User: How does a nanobody grip a helical surface where small alanines and a leucine lie among charged side chains? The target is bacterial ribosomal protein bS20: MANHKSAEKRNRQSQDRRIRNRINRTRMRNAIKAVDAAIVEGSQETAQELLMKAVPVIAKTASKGTIHKKNASRKVSRLTKRVNKMQVVA

The starting nanobody is: QVQLQESGGGLVQPGGSLRLSCAASGDISSFIRIGWYRQAPGHQRELVAVKTSRGSPRYTESVKGRFTISRDNARKMVYLQMNSLKPEDTAVYYCNAQLLIYDILGFTLYAYWGQGTQVTVSS

Backbone model:
């Protein structure tokens, strides 16, 4: 009887964690996609504004354990370089 | 849901002026980018004028000094003032807006288009 209830608790906790990770990852993905869209359209000012909004979202995704801190740092660095590259061309 | 509706097109003589309007309706919290595009028969749709929330207006070279993009946030209107019109300005003109929409999944950039308004410059 106790082993059955413990298995149900572990299953529920695993499902809850999976849902939270998916939500956090989606928030990060949407922020990155918004910056990417502005880059593709060549709107440097929009891309910079959205980058400033995306950076804290990416950092928060790592602080919640959904991705590794080094992964978050890499994503921010690469995204920032892409936005800065737009300024050099203009 | 956002809807854009252009108006102000028509027939005008070379050297004349028109003012295009774009009425935005729906749940509008902020414009990130507003713009006007045009498409002449047999041509691809091209950017005419664009204004981002922080930036200065930018124009395609052929309309600089003649066209002015502006907005009225209170009335949710976007305008294109077109002066010194030329036959090569003949096209269907489209209003475009990019909006940042927030929900429980963060923020998303959406783009909306109007249906277009015909501008014809002919003697």
């Amino acid at each position: 009887m106790a082993n059955h209830k413990s298995a149900e608790k572990r299953n529920r906790q695993s499902q809850d964690r999976r849902i939270r990770n998916r939500i956090n990852r989606t928030r990060m993905r949407n922020a990155i996609k918004a910056v990417d869209a502005a880059i593709v359209e060549g709107s440097q000012e929009t891309a910079q504004e959205l980058l400033m909004k995306a950076v804290p979202v990416i950092a928060k995704t790592a602080s919640k354990g959904t991705i590794h801190k080094k992964n978050a740092s890499r994503k921010v660095s690469r995204l920032t370089k892409r936005v800065n590259k737009m300024q050099v061309v203009a | 849901q956002v809807q854009l509706q252009e108006s102000g097109g028509g027939l005008v003589q070379p050297g004349g002026s028109l003012r295009l309007s774009c009425a935005a309706s729906g749940d509008i919290s902020s414009f990130i980018r507003i713009g006007w595009y045009r498409q002449a028969p047999g041509h691809q749709r091209e950017l005419v004028a664009v204004k981002t929330s922080r930036g200065s207006p930018r124009y395609t070279e052929s309309v600089k000094g003649r066209f002015t993009i502006s907005r009225d946030n209170a009335r949710k209107m976007v305008y294109l003032q077109m002066n010194s019109l030329k036959p090569e300005d003949t096209a269907v003109y489209y209003c475009n807006a990019q909006l940042l929409i927030y929900d429980i999944l963060g923020f998303t950039l959406y783009a909306y288009w109007g249906q277009g308004t015909q501008v014809t410059v002919s003697s």

Advisor: It has to cover nonpolar patches while accommodating the charges around them. Everything here, structures and outcomes alike, is predicted rather than measured. Numbering runs sequentially along each chain, and swaps are always in the binder.

User: In CDR3, Leu105 touches target Thr26 and makes a backbone hydrogen bond with Asn30, while Leu109 rests against target Ala34 and Leu50. Would Leu105Asn with Leu109Arg strengthen the grip?

Advisor: No, the predicted grip is far weaker, with no reliable placement. Losing nonpolar contact probably hurts, though either swap could be responsible.

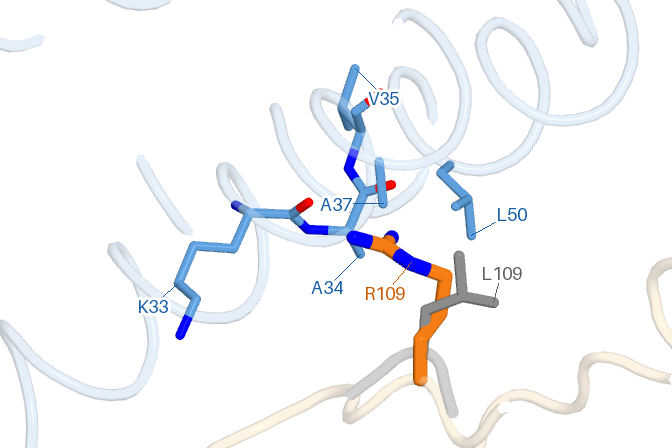
Leu109Arg laid onto the earlier pose near target Ala34 and Leu50, with the old side chain gray, the new orange and target residues blue. These views use one predicted model apiece and draw its polar contacts as dashes; only those that persist from model to model count as bonds in the text.

User: CDR3's Phe107 covers target Ala31, Ala34, Lys53 and Ala54. Does Phe107Trp make a better binder?

Advisor: No, a much poorer one is predicted, and its position is uncertain. The larger ring may not fit among those residues.

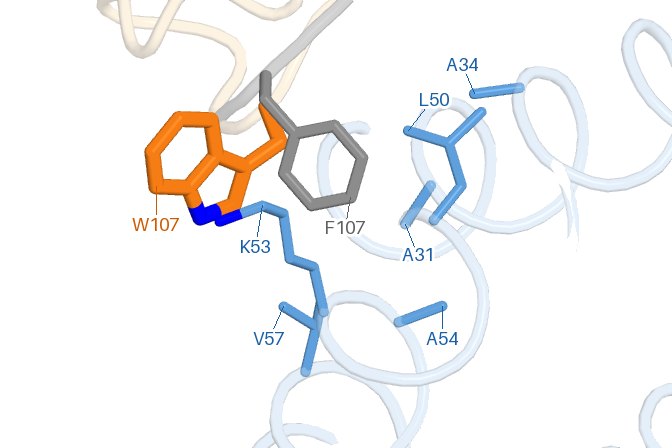
Phe107Trp with target Ala31, Ala34, Lys53 and Ala54.

User: Does Phe107Asp, at that same patch, compromise recognition?

Advisor: Yes, severely in the model, which finds no convincing arrangement. Despite nearby target Lys53, a short carboxylate probably cannot replace a ring covering alanines.

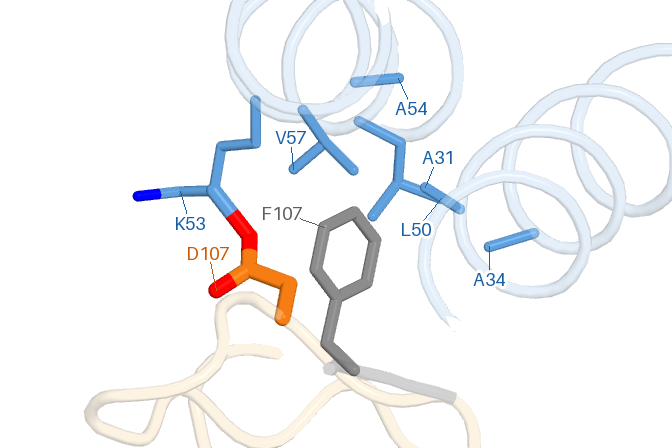
Phe107Asp with target Ala31, Ala34, Lys53 and Ala54.

User: Arg54 in CDR2 grazes target Glu49, and Ile104 in CDR3 forms a backbone hydrogen bond with target Arg27. Would Arg54Lys with Ile104Tyr tighten binding?

Advisor: Yes, predicted binding strengthens, making this the baseline. Both contacts persist unchanged, so they neither explain the gain nor single out a swap.

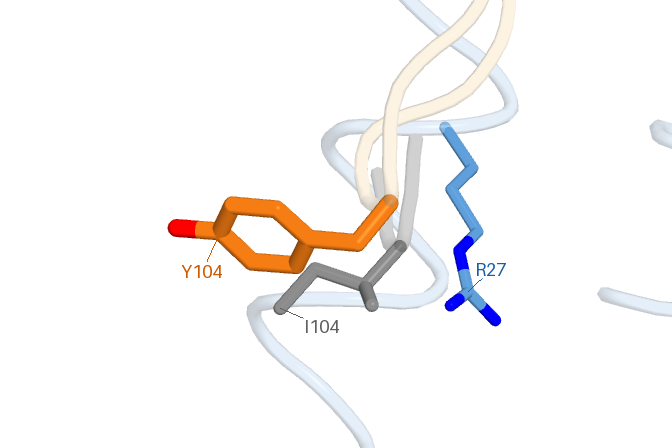
Ile104Tyr with target Arg27.

User: CDR3's Leu100 lies against target Leu50 and Lys53. Is Leu100Tyr an improvement?

Advisor: No, it is predicted to be far poorer, without a dependable pose. A rigid phenol may be too bulky there.

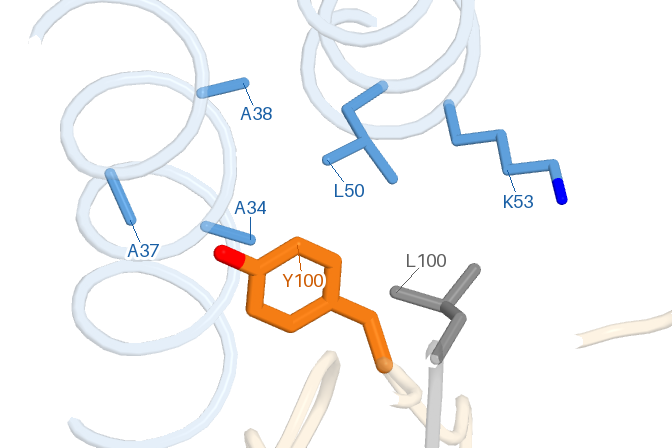
Leu100Tyr with target Leu50 and Lys53.

User: Phe107 now also reaches target Leu50, and CDR3's Ala111 touches target Glu41. Does Phe107Thr with Ala111Gln impair recognition?

Advisor: Yes, modelled recognition falls sharply and placement becomes uncertain. The earlier Phe107 swaps make the missing ring a suspect, but Ala111Gln could contribute.

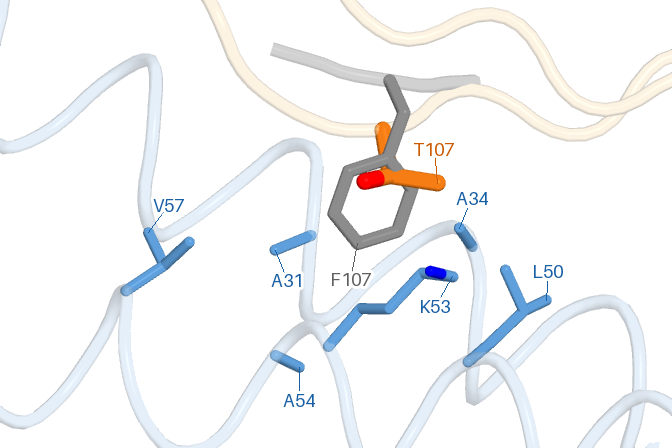
Phe107Thr with target Ala31, Ala34, Leu50 and Ala54.

User: Gln98 in CDR3 hydrogen-bonds to target Ser43 and Thr46. Would Gln98His strengthen the hold?

Advisor: No, the predicted hold weakens. Histidine leans against target Glu41 and loses both bonds, perhaps because its ring cannot position a polar group suitably.

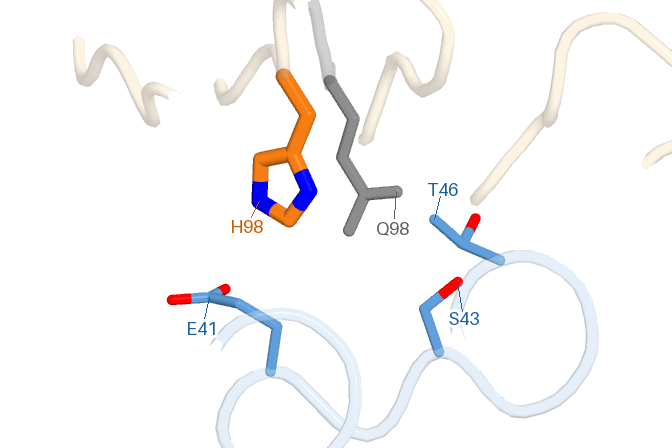
Gln98His with target Glu41, Ser43 and Thr46.

User: CDR3's Gly106 only brushes target Arg27. Does the Gly106Pro candidate beat the baseline?

Advisor: No, it is expected to bind far worse, and the model cannot settle its position. Proline restricts the backbone, possibly preventing a turn that glycine permits.

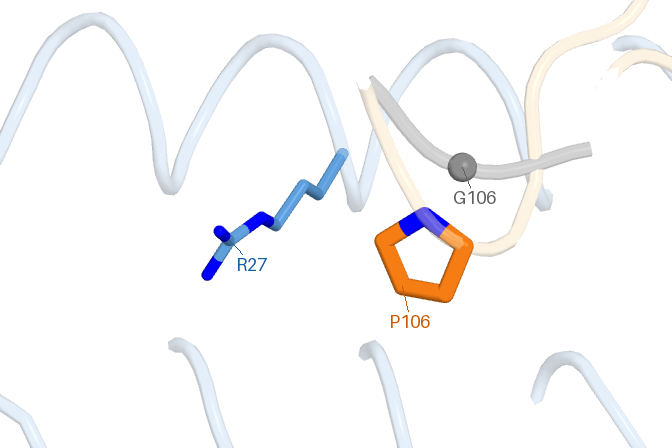
Gly106Pro with target Arg27.

User: Leu100 contacts target Leu50 and Lys53, Tyr104 has the backbone bond with Arg27, and Leu109 now spans target Ala34, Ala37, Ala38, Thr46 and Leu50. Do Leu100Ile, Tyr104Arg and Leu109Thr together compromise recognition?

Advisor: Yes, the predicted loss is large, leaving no trustworthy pose. Side chains branching close to the backbone may fit worse than the leucines, though the three effects are inseparable.

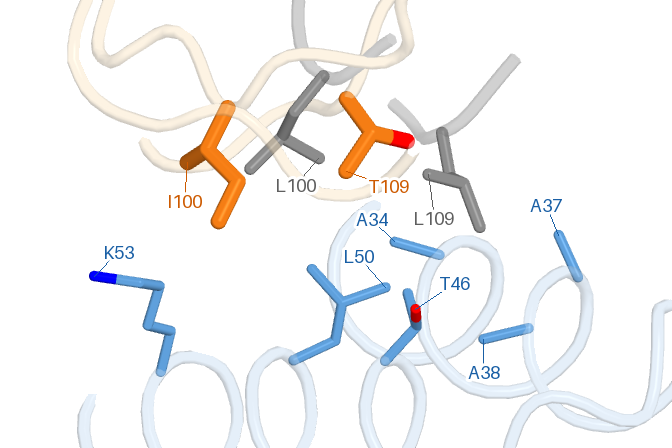
Leu109Thr and Leu100Ile with target Ala34, Ala38, Leu50 and Lys53.

User: CDR3's Asn96 skims target Glu41, while Gln98 bonds to Ser43 and Thr46. Would Asn96Lys with Gln98Val improve the grip?

Advisor: No, the computed grip weakens. Binder Lys96 and Arg33 both gain salt bridges to target Glu41, but Val98 merely grazes it, and Leu109 leaves target Ala38. The new ion pairs apparently cannot repay the lost hydrogen bonds and packing.

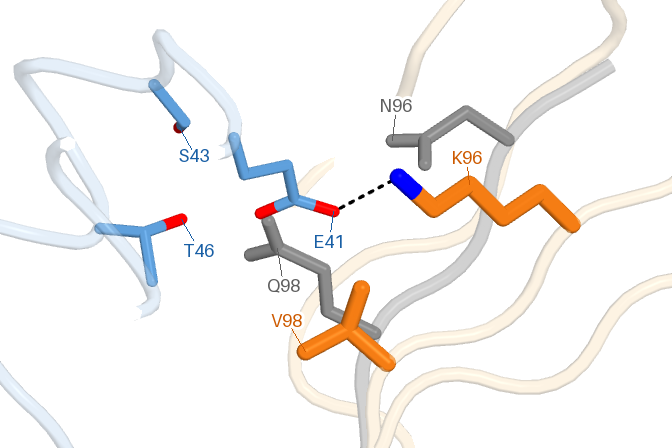
Gln98Val and Asn96Lys with target Glu41, Ser43 and Thr46.

User: Leu105 meets target Thr26 and Asn30. Is the Leu105Tyr version a better binder?

Advisor: No, they are predicted to be on par, so the baseline stays. Tyrosine keeps both contacts, while binder Leu47 picks up target Val89 and Tyr104 picks up target Ile23. This spot seems to have room for a ring.

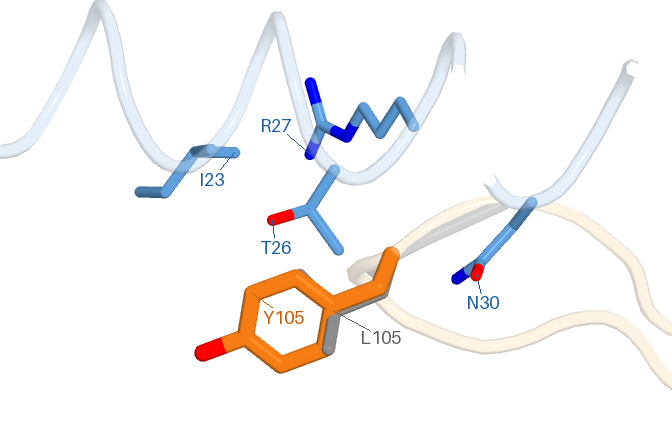
Leu105Tyr with target Ile23, Thr26 and Asn30.

User: CDR1's Arg33 sits against target Ser43, CDR3's Tyr102 hydrogen-bonds to target Lys53, and Phe107 covers the alanines. Do Arg33Asn, Tyr102Lys and Phe107Leu harm recognition?

Advisor: Yes, badly in the prediction, with no credible docking. Lys102 could repel target Lys53, and leucine lacks the ring's flat face, but no swap is isolated.

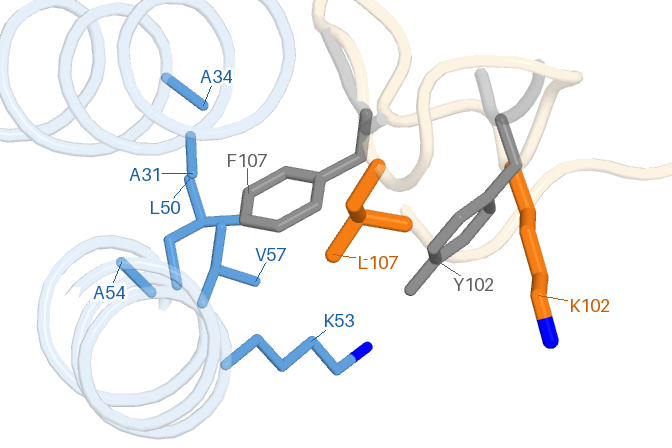
Phe107Leu and Tyr102Lys with target Ala31, Ala34, Lys53 and Ala54.

User: Ala111 touches target Glu41. Would Ala111Ile strengthen binding?

Advisor: Yes, predicted binding improves, and this becomes the baseline. Isoleucine keeps that contact and reaches target Ala37, probably covering nonpolar surface that alanine leaves open.

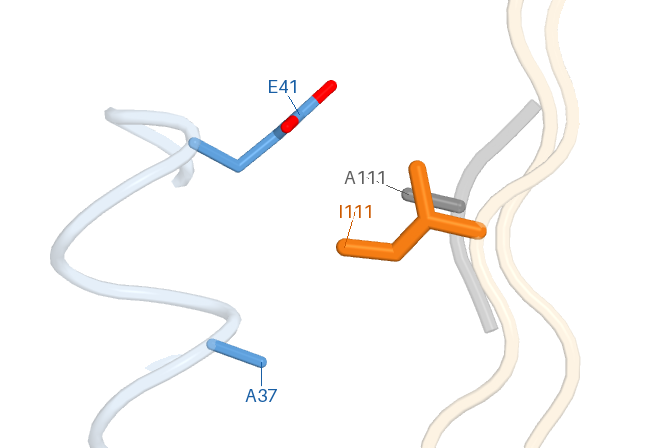
Ala111Ile with target Ala37 and Glu41.

User: Arg33 touches target Ser43, CDR2's Arg58 forms a salt bridge with target Glu45, and Leu109 covers the patch around Ala34 and Leu50. Do Arg33Lys, Arg58Asn and Leu109Pro make a better binder?

Advisor: No, a far poorer one is predicted, in a different pose. Lys33 and Asn58 find no stable partners, and Pro109 lands on target Ile39, Arg82, Lys85 and Met86. Removing several anchors together probably dislodges the binder.

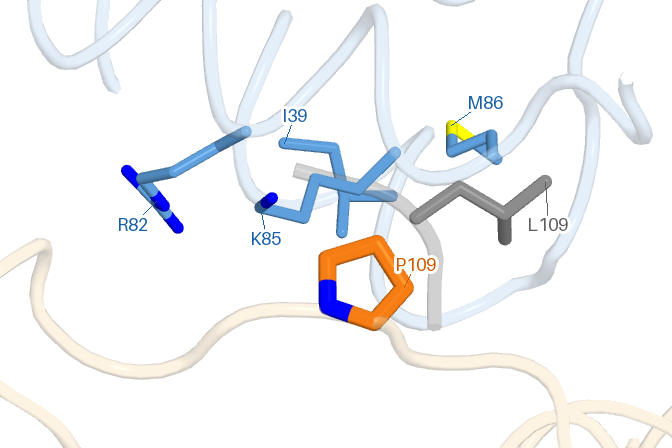
Leu109Pro with target Ile39, Arg82, Lys85 and Met86, the old binder laid onto the new pose.

User: Gln98 still bonds to target Ser43 and Thr46. Does Gln98Ser compromise recognition?

Advisor: Yes, modelled recognition declines. Serine, probably too short for those partners, only brushes target Glu41, and Leu109 loses target Thr46. Binder Arg33 gains a salt bridge to Glu41, Tyr37 bonds to that residue's backbone, and Leu47 meets target Val89, evidently without compensating.

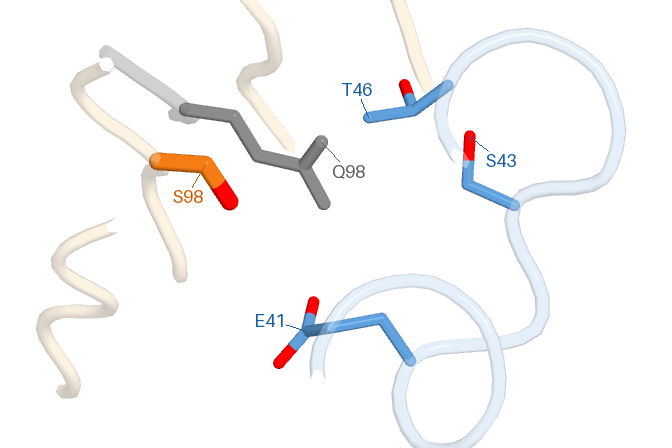
Gln98Ser with target Glu41, Ser43 and Thr46.

User: Arg33 adjoins target Ser43, Tyr104 bonds with Arg27, and Phe107 covers the alanines. Would Arg33Thr, Tyr104His and Phe107Ser tighten the grip?

Advisor: No, the expected grip is much weaker and the pose doubtful. Losing Phe107 is a plausible cause, although the other swaps may matter.

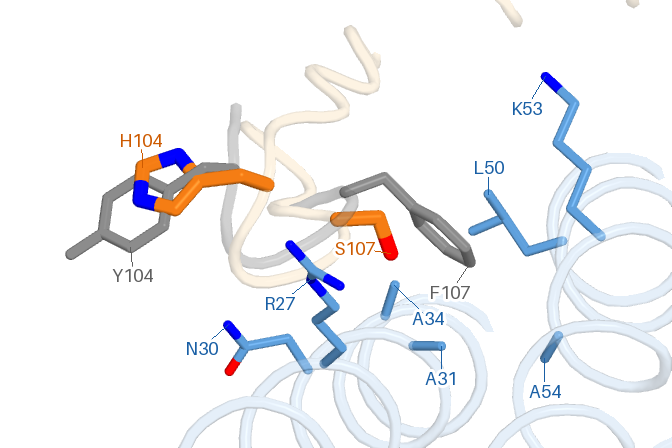
Phe107Ser and Tyr104His with target Arg27, Ala31, Ala34 and Lys53.

User: Gln98 bonds to target Ser43 and Thr46, Tyr102 to target Lys53, and CDR3's Ile101 has no consistent partner. Do Gln98Tyr, Ile101Asn and Tyr102Glu give a better binder?

Advisor: Yes, the prediction is better, and all three enter the baseline. Tyr98 hydrogen-bonds to target Glu41 and Ser43 while lying against both and Thr46. Glu102 forms a salt bridge with target Lys53, and Asn101 stays unengaged. Binder Thr52 gains a hydrogen bond to target Glu45, though Leu109 loses target Ala37 and Thr46. Tyrosine's reach and glutamate's charge may both help, but neither is tested alone.

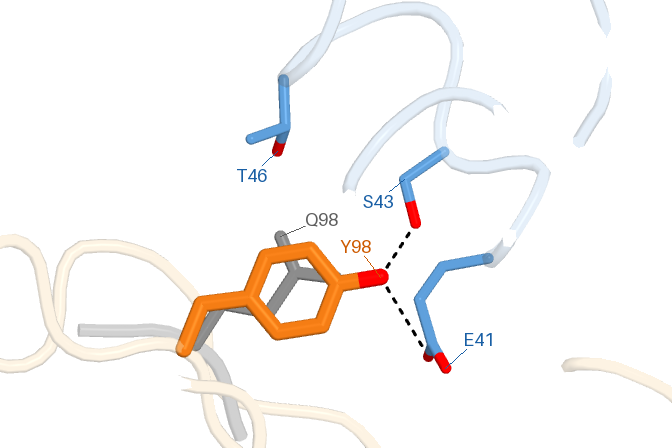
Gln98Tyr with target Glu41, Ser43 and Thr46.

User: Which design comes out best overall?

Advisor: The one carrying Arg54Lys, Gln98Tyr, Ile101Asn, Tyr102Glu, Ile104Tyr and Ala111Ile, predicted to bind far better than the start, with a confidently modelled interface: QVQLQESGGGLVQPGGSLRLSCAASGDISSFIRIGWYRQAPGHQRELVAVKTSKGSPRYTESVKGRFTISRDNARKMVYLQMNSLKPEDTAVYYCNAYLLNEDYLGFTLYIYWGQGTQVTVSS

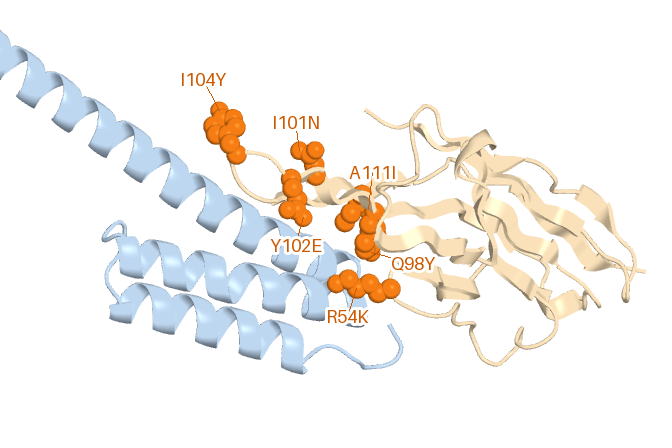
The final complex, with the target pale blue, the binder pale orange and side chains differing from the start as orange spheres.

User: So what does this target want from a binder?

Advisor: The predictions favor a closely fitted nonpolar core in CDR3: Phe107 over target Ala31, Ala34 and Ala54, Leu100 against Leu50 and Lys53, Leu109 over Ala34, Ala38 and Leu50, and Ile111 reaching Ala37. Binder positions 104 and 105 supply backbone hydrogen bonds with target Arg27 and Asn30, and 105 accepts leucine or tyrosine.

Around that core, they favor a long polar side chain at 98, glutamine or tyrosine, that reaches target Ser43. The best design also pairs binder Glu102 with target Lys53, and binder Arg58 and Thr52 with target Glu45.

They argue against replacing Phe107, a bulky ring at 100, proline at 106, and histidine or short side chains at 98. Polar residues or proline at 109 also look risky, though only tried in combination. Extra salt bridges to target Glu41 do not appear worth sacrificing existing hydrogen bonds and packing.